# Editing a nanobody against a nuclear transport factor 2 family protein

The target, a nuclear transport factor 2 family protein from Bacillaceae: MSSNKTFFQQFNEAFAKGDINFIIEHVTEDIQWTMVGEPPIKGKVEFSKALETMANGETHELTISNIITDEHTVAVDGIFTMVSQSGDAKRYAFCDVYLLDTLENEKIKQMTSYVITLETNG

The starting nanobody: EVQLVESGGGLVRAGGSLRLSCAASLRSPSLEIFRMGWFRQDPGKEREFVAAIFANIDLSSYPDSVKGRFTISKDNARNAVYLQMNNLKPEDTAVYYCAVLAVDLGLGKLYDYWGQGTQVTVSS

The target site combined hydrophobic strand residues (Trp33, Met35, Phe80, Met82), a loop from Val36 to Lys42 containing acidic Glu38, and a helix bearing Glu46, Lys49, Ala50, Thr53 and Met54. Numbering is sequential along each chain and follows no antibody scheme.

All structures and binding changes were computed rather than measured, reflecting how a model judged each variant's interface. Each trial edited the best design so far, called the template. The first template was the starting nanobody, which could not be placed reliably on the target.

## Trial 1: Leu110Gly

Leu110Gly, in CDR3, left predicted binding about the same. The glycine backbone hydrogen-bonded to target Glu46, but the template offered no dependable contacts for comparison. Leucine stayed.

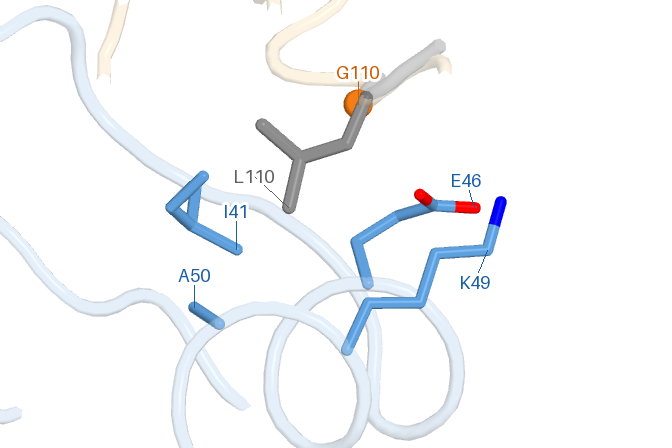
Leu110Gly is shown with the old side chain in gray, the new residue in orange, and target Ile41, Glu46, Lys49 and Ala50 in blue. Throughout, dashed lines are the polar contacts of just the one model drawn; the text counts only contacts that most of the models share.

## Trial 2: Leu59Gly

The CDR2 edit Leu59Gly was predicted to weaken binding and was dropped. Neither version had a trustworthy placement, so contacts could not explain the loss.

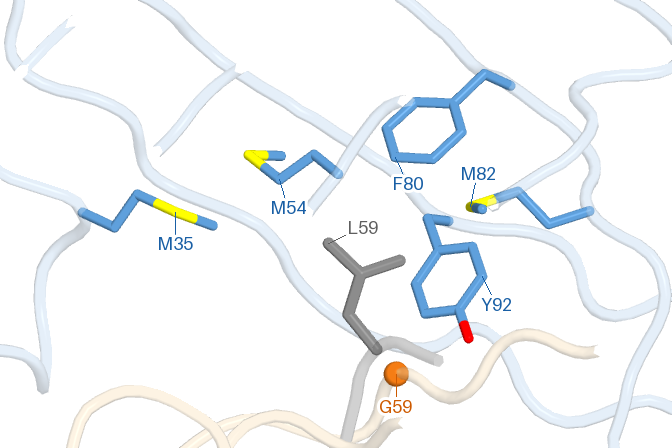
Leu59Gly is shown near target Phe80, Met82 and Tyr92.

## Trial 3: Leu110Phe

With Leu110Phe, the nanobody was expected to be a weaker binder. Its position on the target remained uncertain, leaving no clear account of what the larger ring did. The template stood.

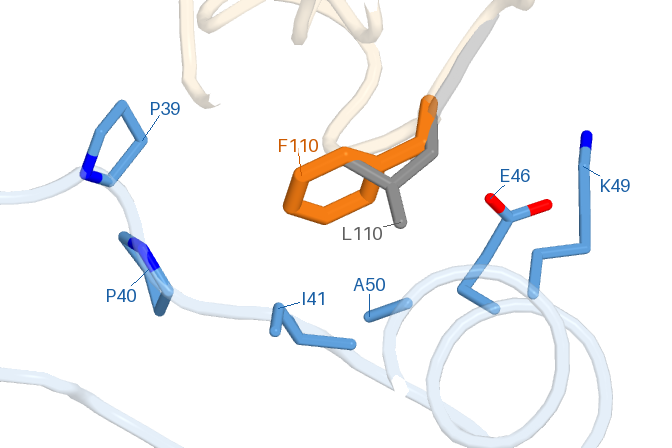
Leu110Phe appears beside target Ile41, Glu46 and Lys49.

## Trial 4: Ile57Val

Ile57Val, in CDR2, was predicted to strengthen binding greatly. The nanobody now took a well-defined position, with Val57 resting against target Met35 and Glu38 and its backbone hydrogen-bonded to Glu38. Valine keeps isoleucine's branch next to the backbone but is one carbon smaller, which may have let CDR2 settle against the target loop. This variant became the template.

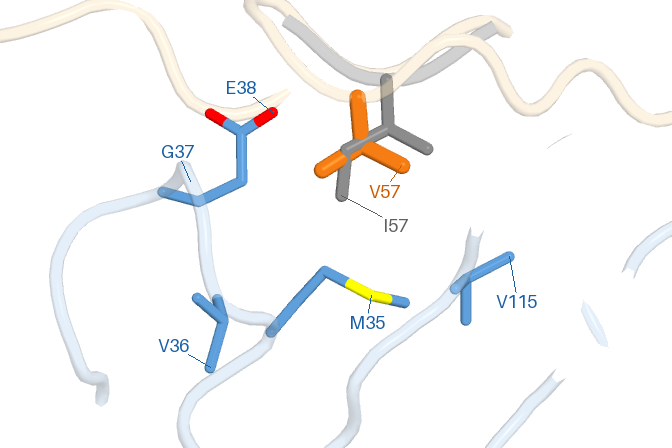
Ile57Val is drawn with target Met35, Glu38 and Val115.

## Trial 5: Phe54His

Predicted binding was reduced by Phe54His, also in CDR2. Phenylalanine had touched target Trp33, Met35, Glu38 and Met54. Histidine kept both methionines and hydrogen-bonded to Glu38, but lost Trp33, as did binder Phe34. Binder Arg35 gained a salt bridge to Glu38, while it and binder Phe49 lost contacts with the target helix. The new polar interactions apparently could not make up for the lost packing, and Phe54 was retained.

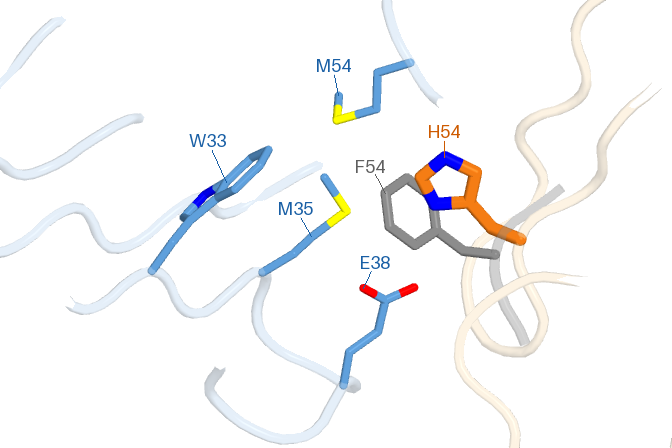
Phe54His is shown among target Trp33, Met35, Glu38 and Met54.

## Trial 6: Gly108Asp

Gly108Asp, in CDR3, improved predicted binding. A backbone-to-backbone hydrogen bond with target Lys42 gave way to packing against that lysine, whose positive charge plausibly suited aspartate. Elsewhere, binder Phe34 traded target Ala50 for Pro39, and binder Arg35 exchanged hydrogen bonds to the helix for contact with target Met54, so the benefit may not have been purely local. Asp108 joined Val57 in the template.

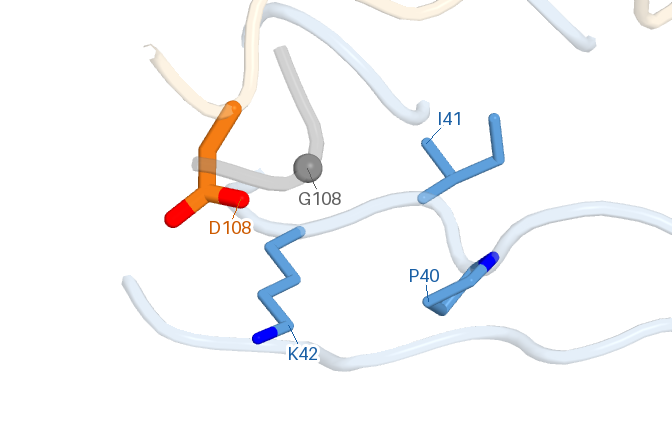
Gly108Asp appears alongside target Pro40, Ile41 and Lys42.

## Trial 7: Val57Leu

Val57Leu was expected to give a weaker binder. Leucine preserved the contact with target Met35 and the backbone hydrogen bond to Glu38, but lost valine's packing against Glu38 and Val115. Since isoleucine had also fared worse, this spot seemed to prefer a compact side chain. Valine remained.

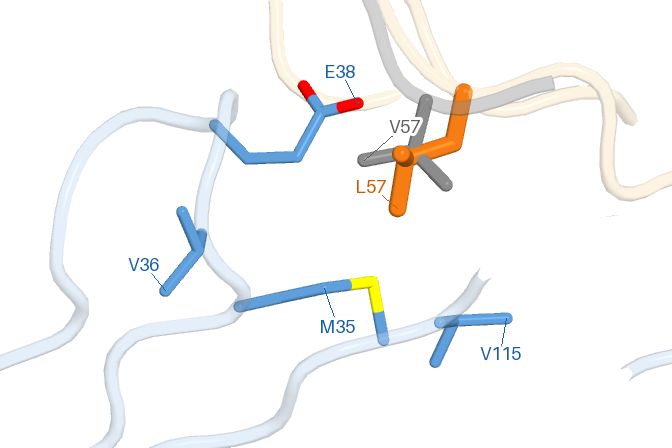
Val57Leu is shown with target Met35, Glu38 and Val115.

## Trial 8: Val103Gln

The CDR3 edit Val103Gln sharply reduced predicted binding. Valine had lain against target Pro39, whereas glutamine hydrogen-bonded to the Pro40 backbone. Binder Leu105 picked up Pro39, but binder Phe34, Phe54 and Asn56 each lost a contact with the same loop. The longer polar side chain probably disturbed its neighbours' fit, and it was rejected.

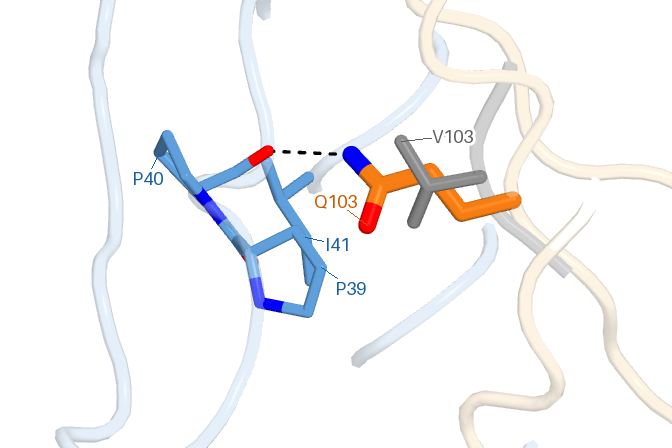
Val103Gln is drawn beside target Pro39, Pro40 and Ile41.

## Trial 9: Leu110Val

Predicted binding was essentially unchanged by Leu110Val. Like leucine, valine touched target Ile41 and Lys49 and made backbone hydrogen bonds to Glu46 and Lys49, although some packing shifted from Ala50 to Glu46. Binder Leu59 lost target Met82, and binder Asp112 lost its salt bridge to Lys49, at little apparent cost. The template kept leucine.

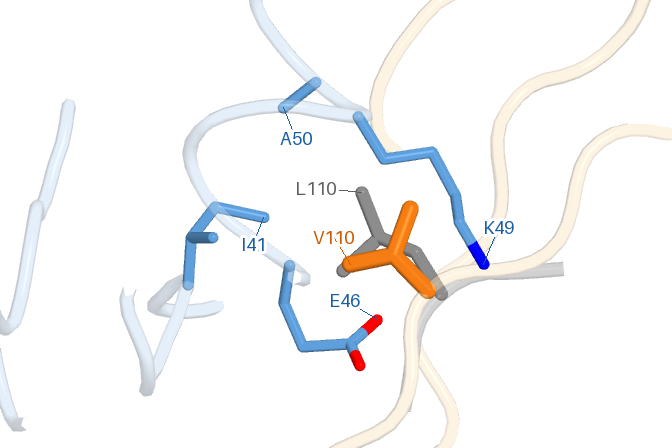
Leu110Val is shown against target Ile41, Glu46, Lys49 and Ala50.

## Trial 10: Asp108Ser

Asp108Ser was predicted to weaken binding. Aspartate had leaned on target Lys42, while serine only grazed Lys42 and Glu46. The accompanying losses at binder Leu59 and Asp112 had been tolerated in trial 9, which pointed to position 108 itself. Aspartate had now beaten two small neutral residues, suggesting that its charge or reach mattered, and it stayed.

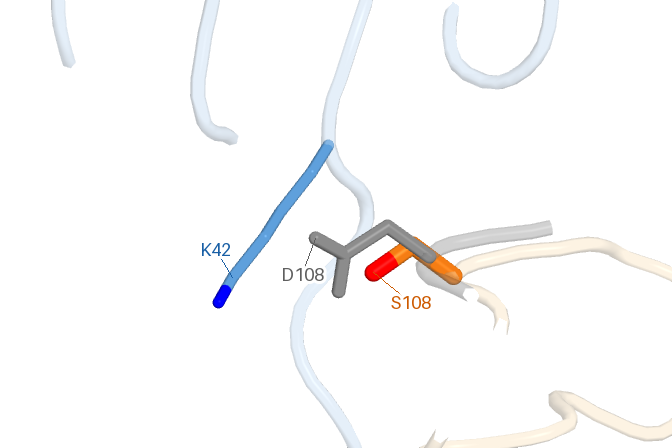
Asp108Ser appears next to target Lys42.

## Trial 11: Phe34Lys

Phe34Lys, in CDR1, was expected to make a much weaker binder. The phenyl ring had nestled among target Trp33, Glu38, Pro39 and Ile41, and with lysine the nanobody could no longer be placed reliably. Despite the nearby glutamate, this largely nonpolar patch seemed a poor home for a flexible, charged side chain. The edit was discarded.

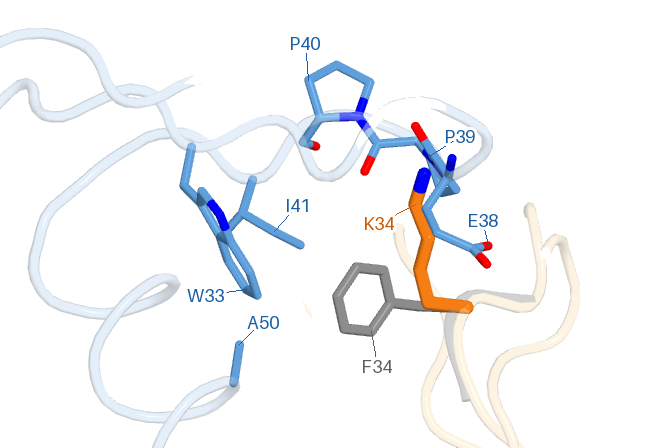
The Phe34Lys variant is laid onto the template's pose, near target Trp33, Glu38, Pro39 and Ile41.

## Trial 12: Leu110Trp

Leu110Trp greatly reduced predicted binding. Leucine had fitted between target Ile41 in the loop and Lys49 and Ala50 in the helix, whereas tryptophan left the complex uncertain. Together with the phenylalanine result and the tolerance of smaller residues, this suggested a size limit. Leucine was kept.

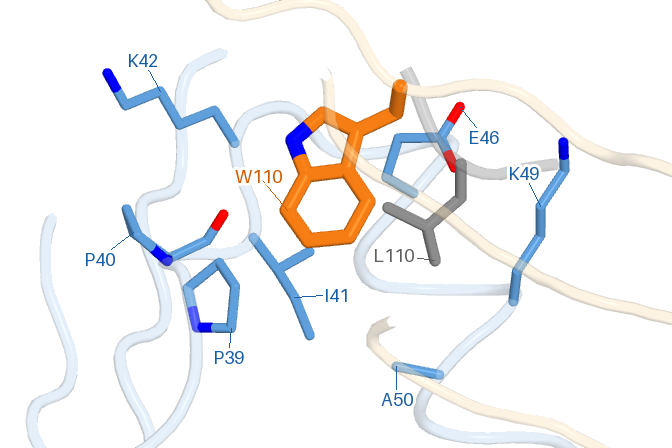
Leu110Trp is drawn with target Ile41, Glu46, Lys49 and Ala50.

## Trial 13: Phe34Arg

Predicted binding fell steeply with Phe34Arg. As with lysine, replacing the ring that lay against target Trp33 and Pro39 left no convincing placement. Arginine's flat but charged tip was apparently no substitute for an aromatic ring, so Phe34 stayed.

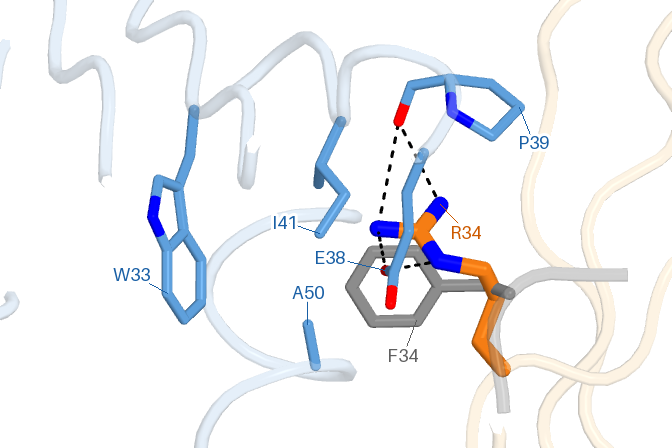
Phe34Arg is shown among target Trp33, Glu38, Pro39 and Ile41.

## Trial 14: Tyr111Glu

Tyr111Glu, in CDR3, was predicted to weaken binding and was set aside. Tyrosine had only brushed target Lys49, glutamate made no lasting contact, and binder Leu59 lost target Met82. These small changes did not readily explain the result.

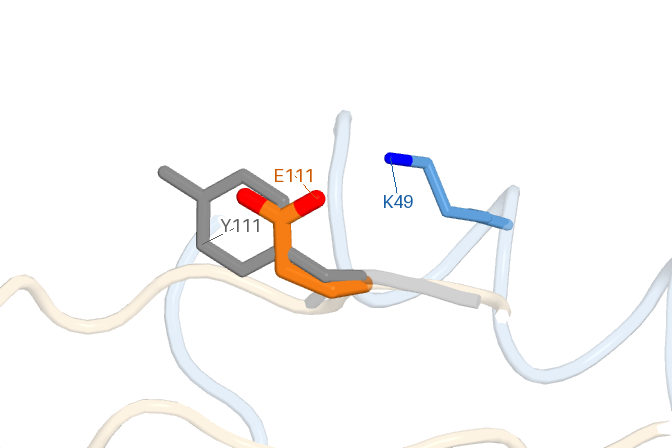
Tyr111Glu appears near target Lys49.

## Trial 15: Ser61His

The CDR2 edit Ser61His made little difference to predicted binding. Serine had skimmed target Asn56, Glu58 and Met82. Histidine packed against the latter two and hydrogen-bonded to Glu58, while binder Arg35 gained a hydrogen bond to target Thr53. The cost of removing water from polar groups may have offset these additions, and the edit was not adopted.

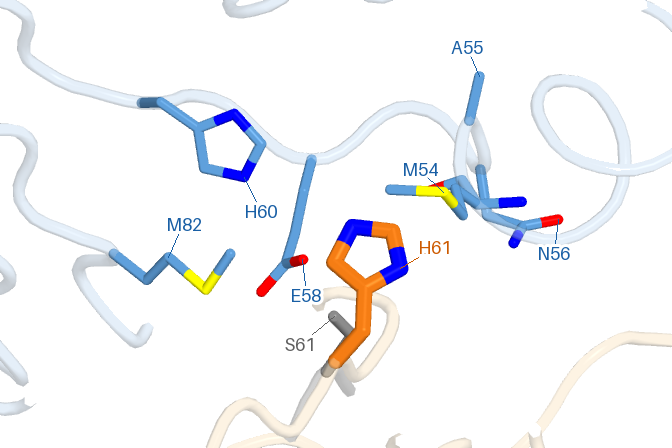
Ser61His is drawn with target Asn56, Glu58 and Met82.

## Trial 16: Leu105Asp

With Leu105Asp, in CDR3, predicted binding held roughly steady. Leucine had made only glancing contact with target Pro39 and Pro40, so there was probably little to lose when aspartate found no stable partner. The template was unchanged.

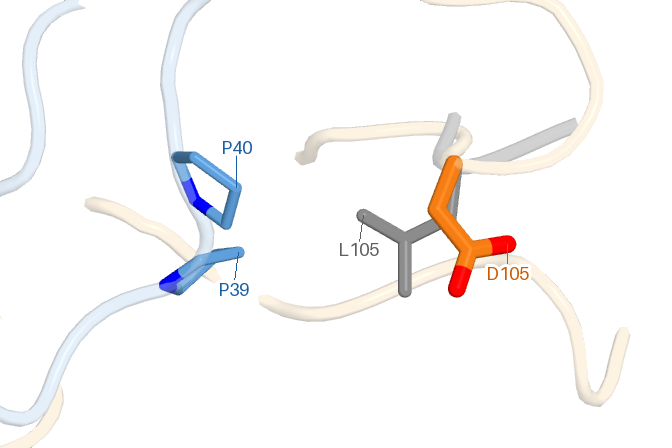
Leu105Asp is shown near target Pro39 and Pro40.

## Trial 17: Arg35Trp

Arg35Trp, in CDR1, was expected to yield a stronger binder. Arginine had hydrogen-bonded to the backbone of target Thr53 and touched Met54. Tryptophan lay against both, its broad ring plausibly covering this part of the helix better. Binder Phe34 also reached target Met54, and binder Tyr62 reached target Gln85.

The gain came even though binder Asp64 approached the like-charged target Glu58, binder Leu110 lost its hydrogen bond to target Glu46, and binder Asp112 lost its salt bridge to target Lys49. The edit was kept.

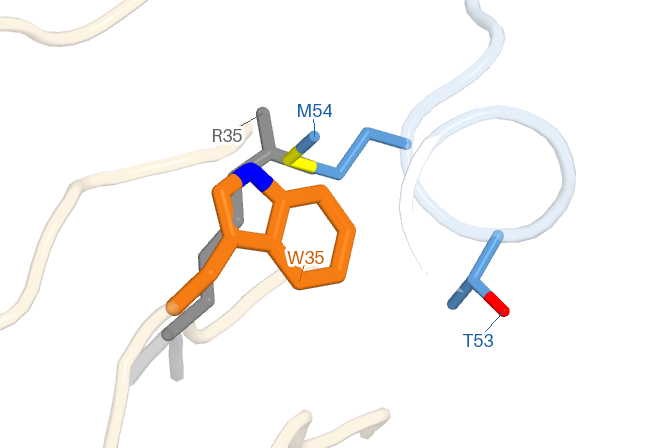
Arg35Trp appears beside target Thr53 and Met54.

## The resulting design

The best design carried Arg35Trp + Ile57Val + Gly108Asp. It had a confidently modelled interface and was predicted to bind far more strongly than the starting nanobody.

Its sequence: EVQLVESGGGLVRAGGSLRLSCAASLRSPSLEIFWMGWFRQDPGKEREFVAAIFANVDLSSYPDSVKGRFTISKDNARNAVYLQMNNLKPEDTAVYYCAVLAVDLGLDKLYDYWGQGTQVTVSS

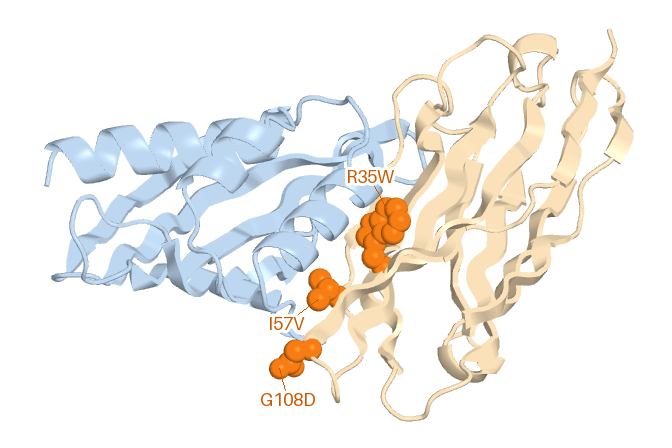
The whole complex shows the target in pale blue and the binder in pale orange, with Trp35, Val57 and Asp108 as orange spheres.

## What this target wants from a binder

The predictions favored an aromatic centre of binder Phe34, Trp35 and Phe54, covering target Trp33, Met35, Met54 and the adjoining loop. Along that loop they preferred compact valines at binder positions 57 and 103, with the backbone of binder residues 55 to 57 hydrogen-bonding to target Glu38. Aspartate was the best residue tried at binder position 108, and in the final model it formed a salt bridge with target Lys42. Binder Leu59 lay against target Phe80, Met82 and Tyr92, while leucine or valine suited binder position 110.

The predictions disfavored positive charge at binder position 34, the polar replacements tried at 54 and 103, side chains larger than valine at 57, aromatic bulk at 110, glycine at 59 and glutamate at 111. Overall, they favored snug nonpolar packing with a well-placed complementary charge, and extra hydrogen bonds alone were no guarantee of improvement.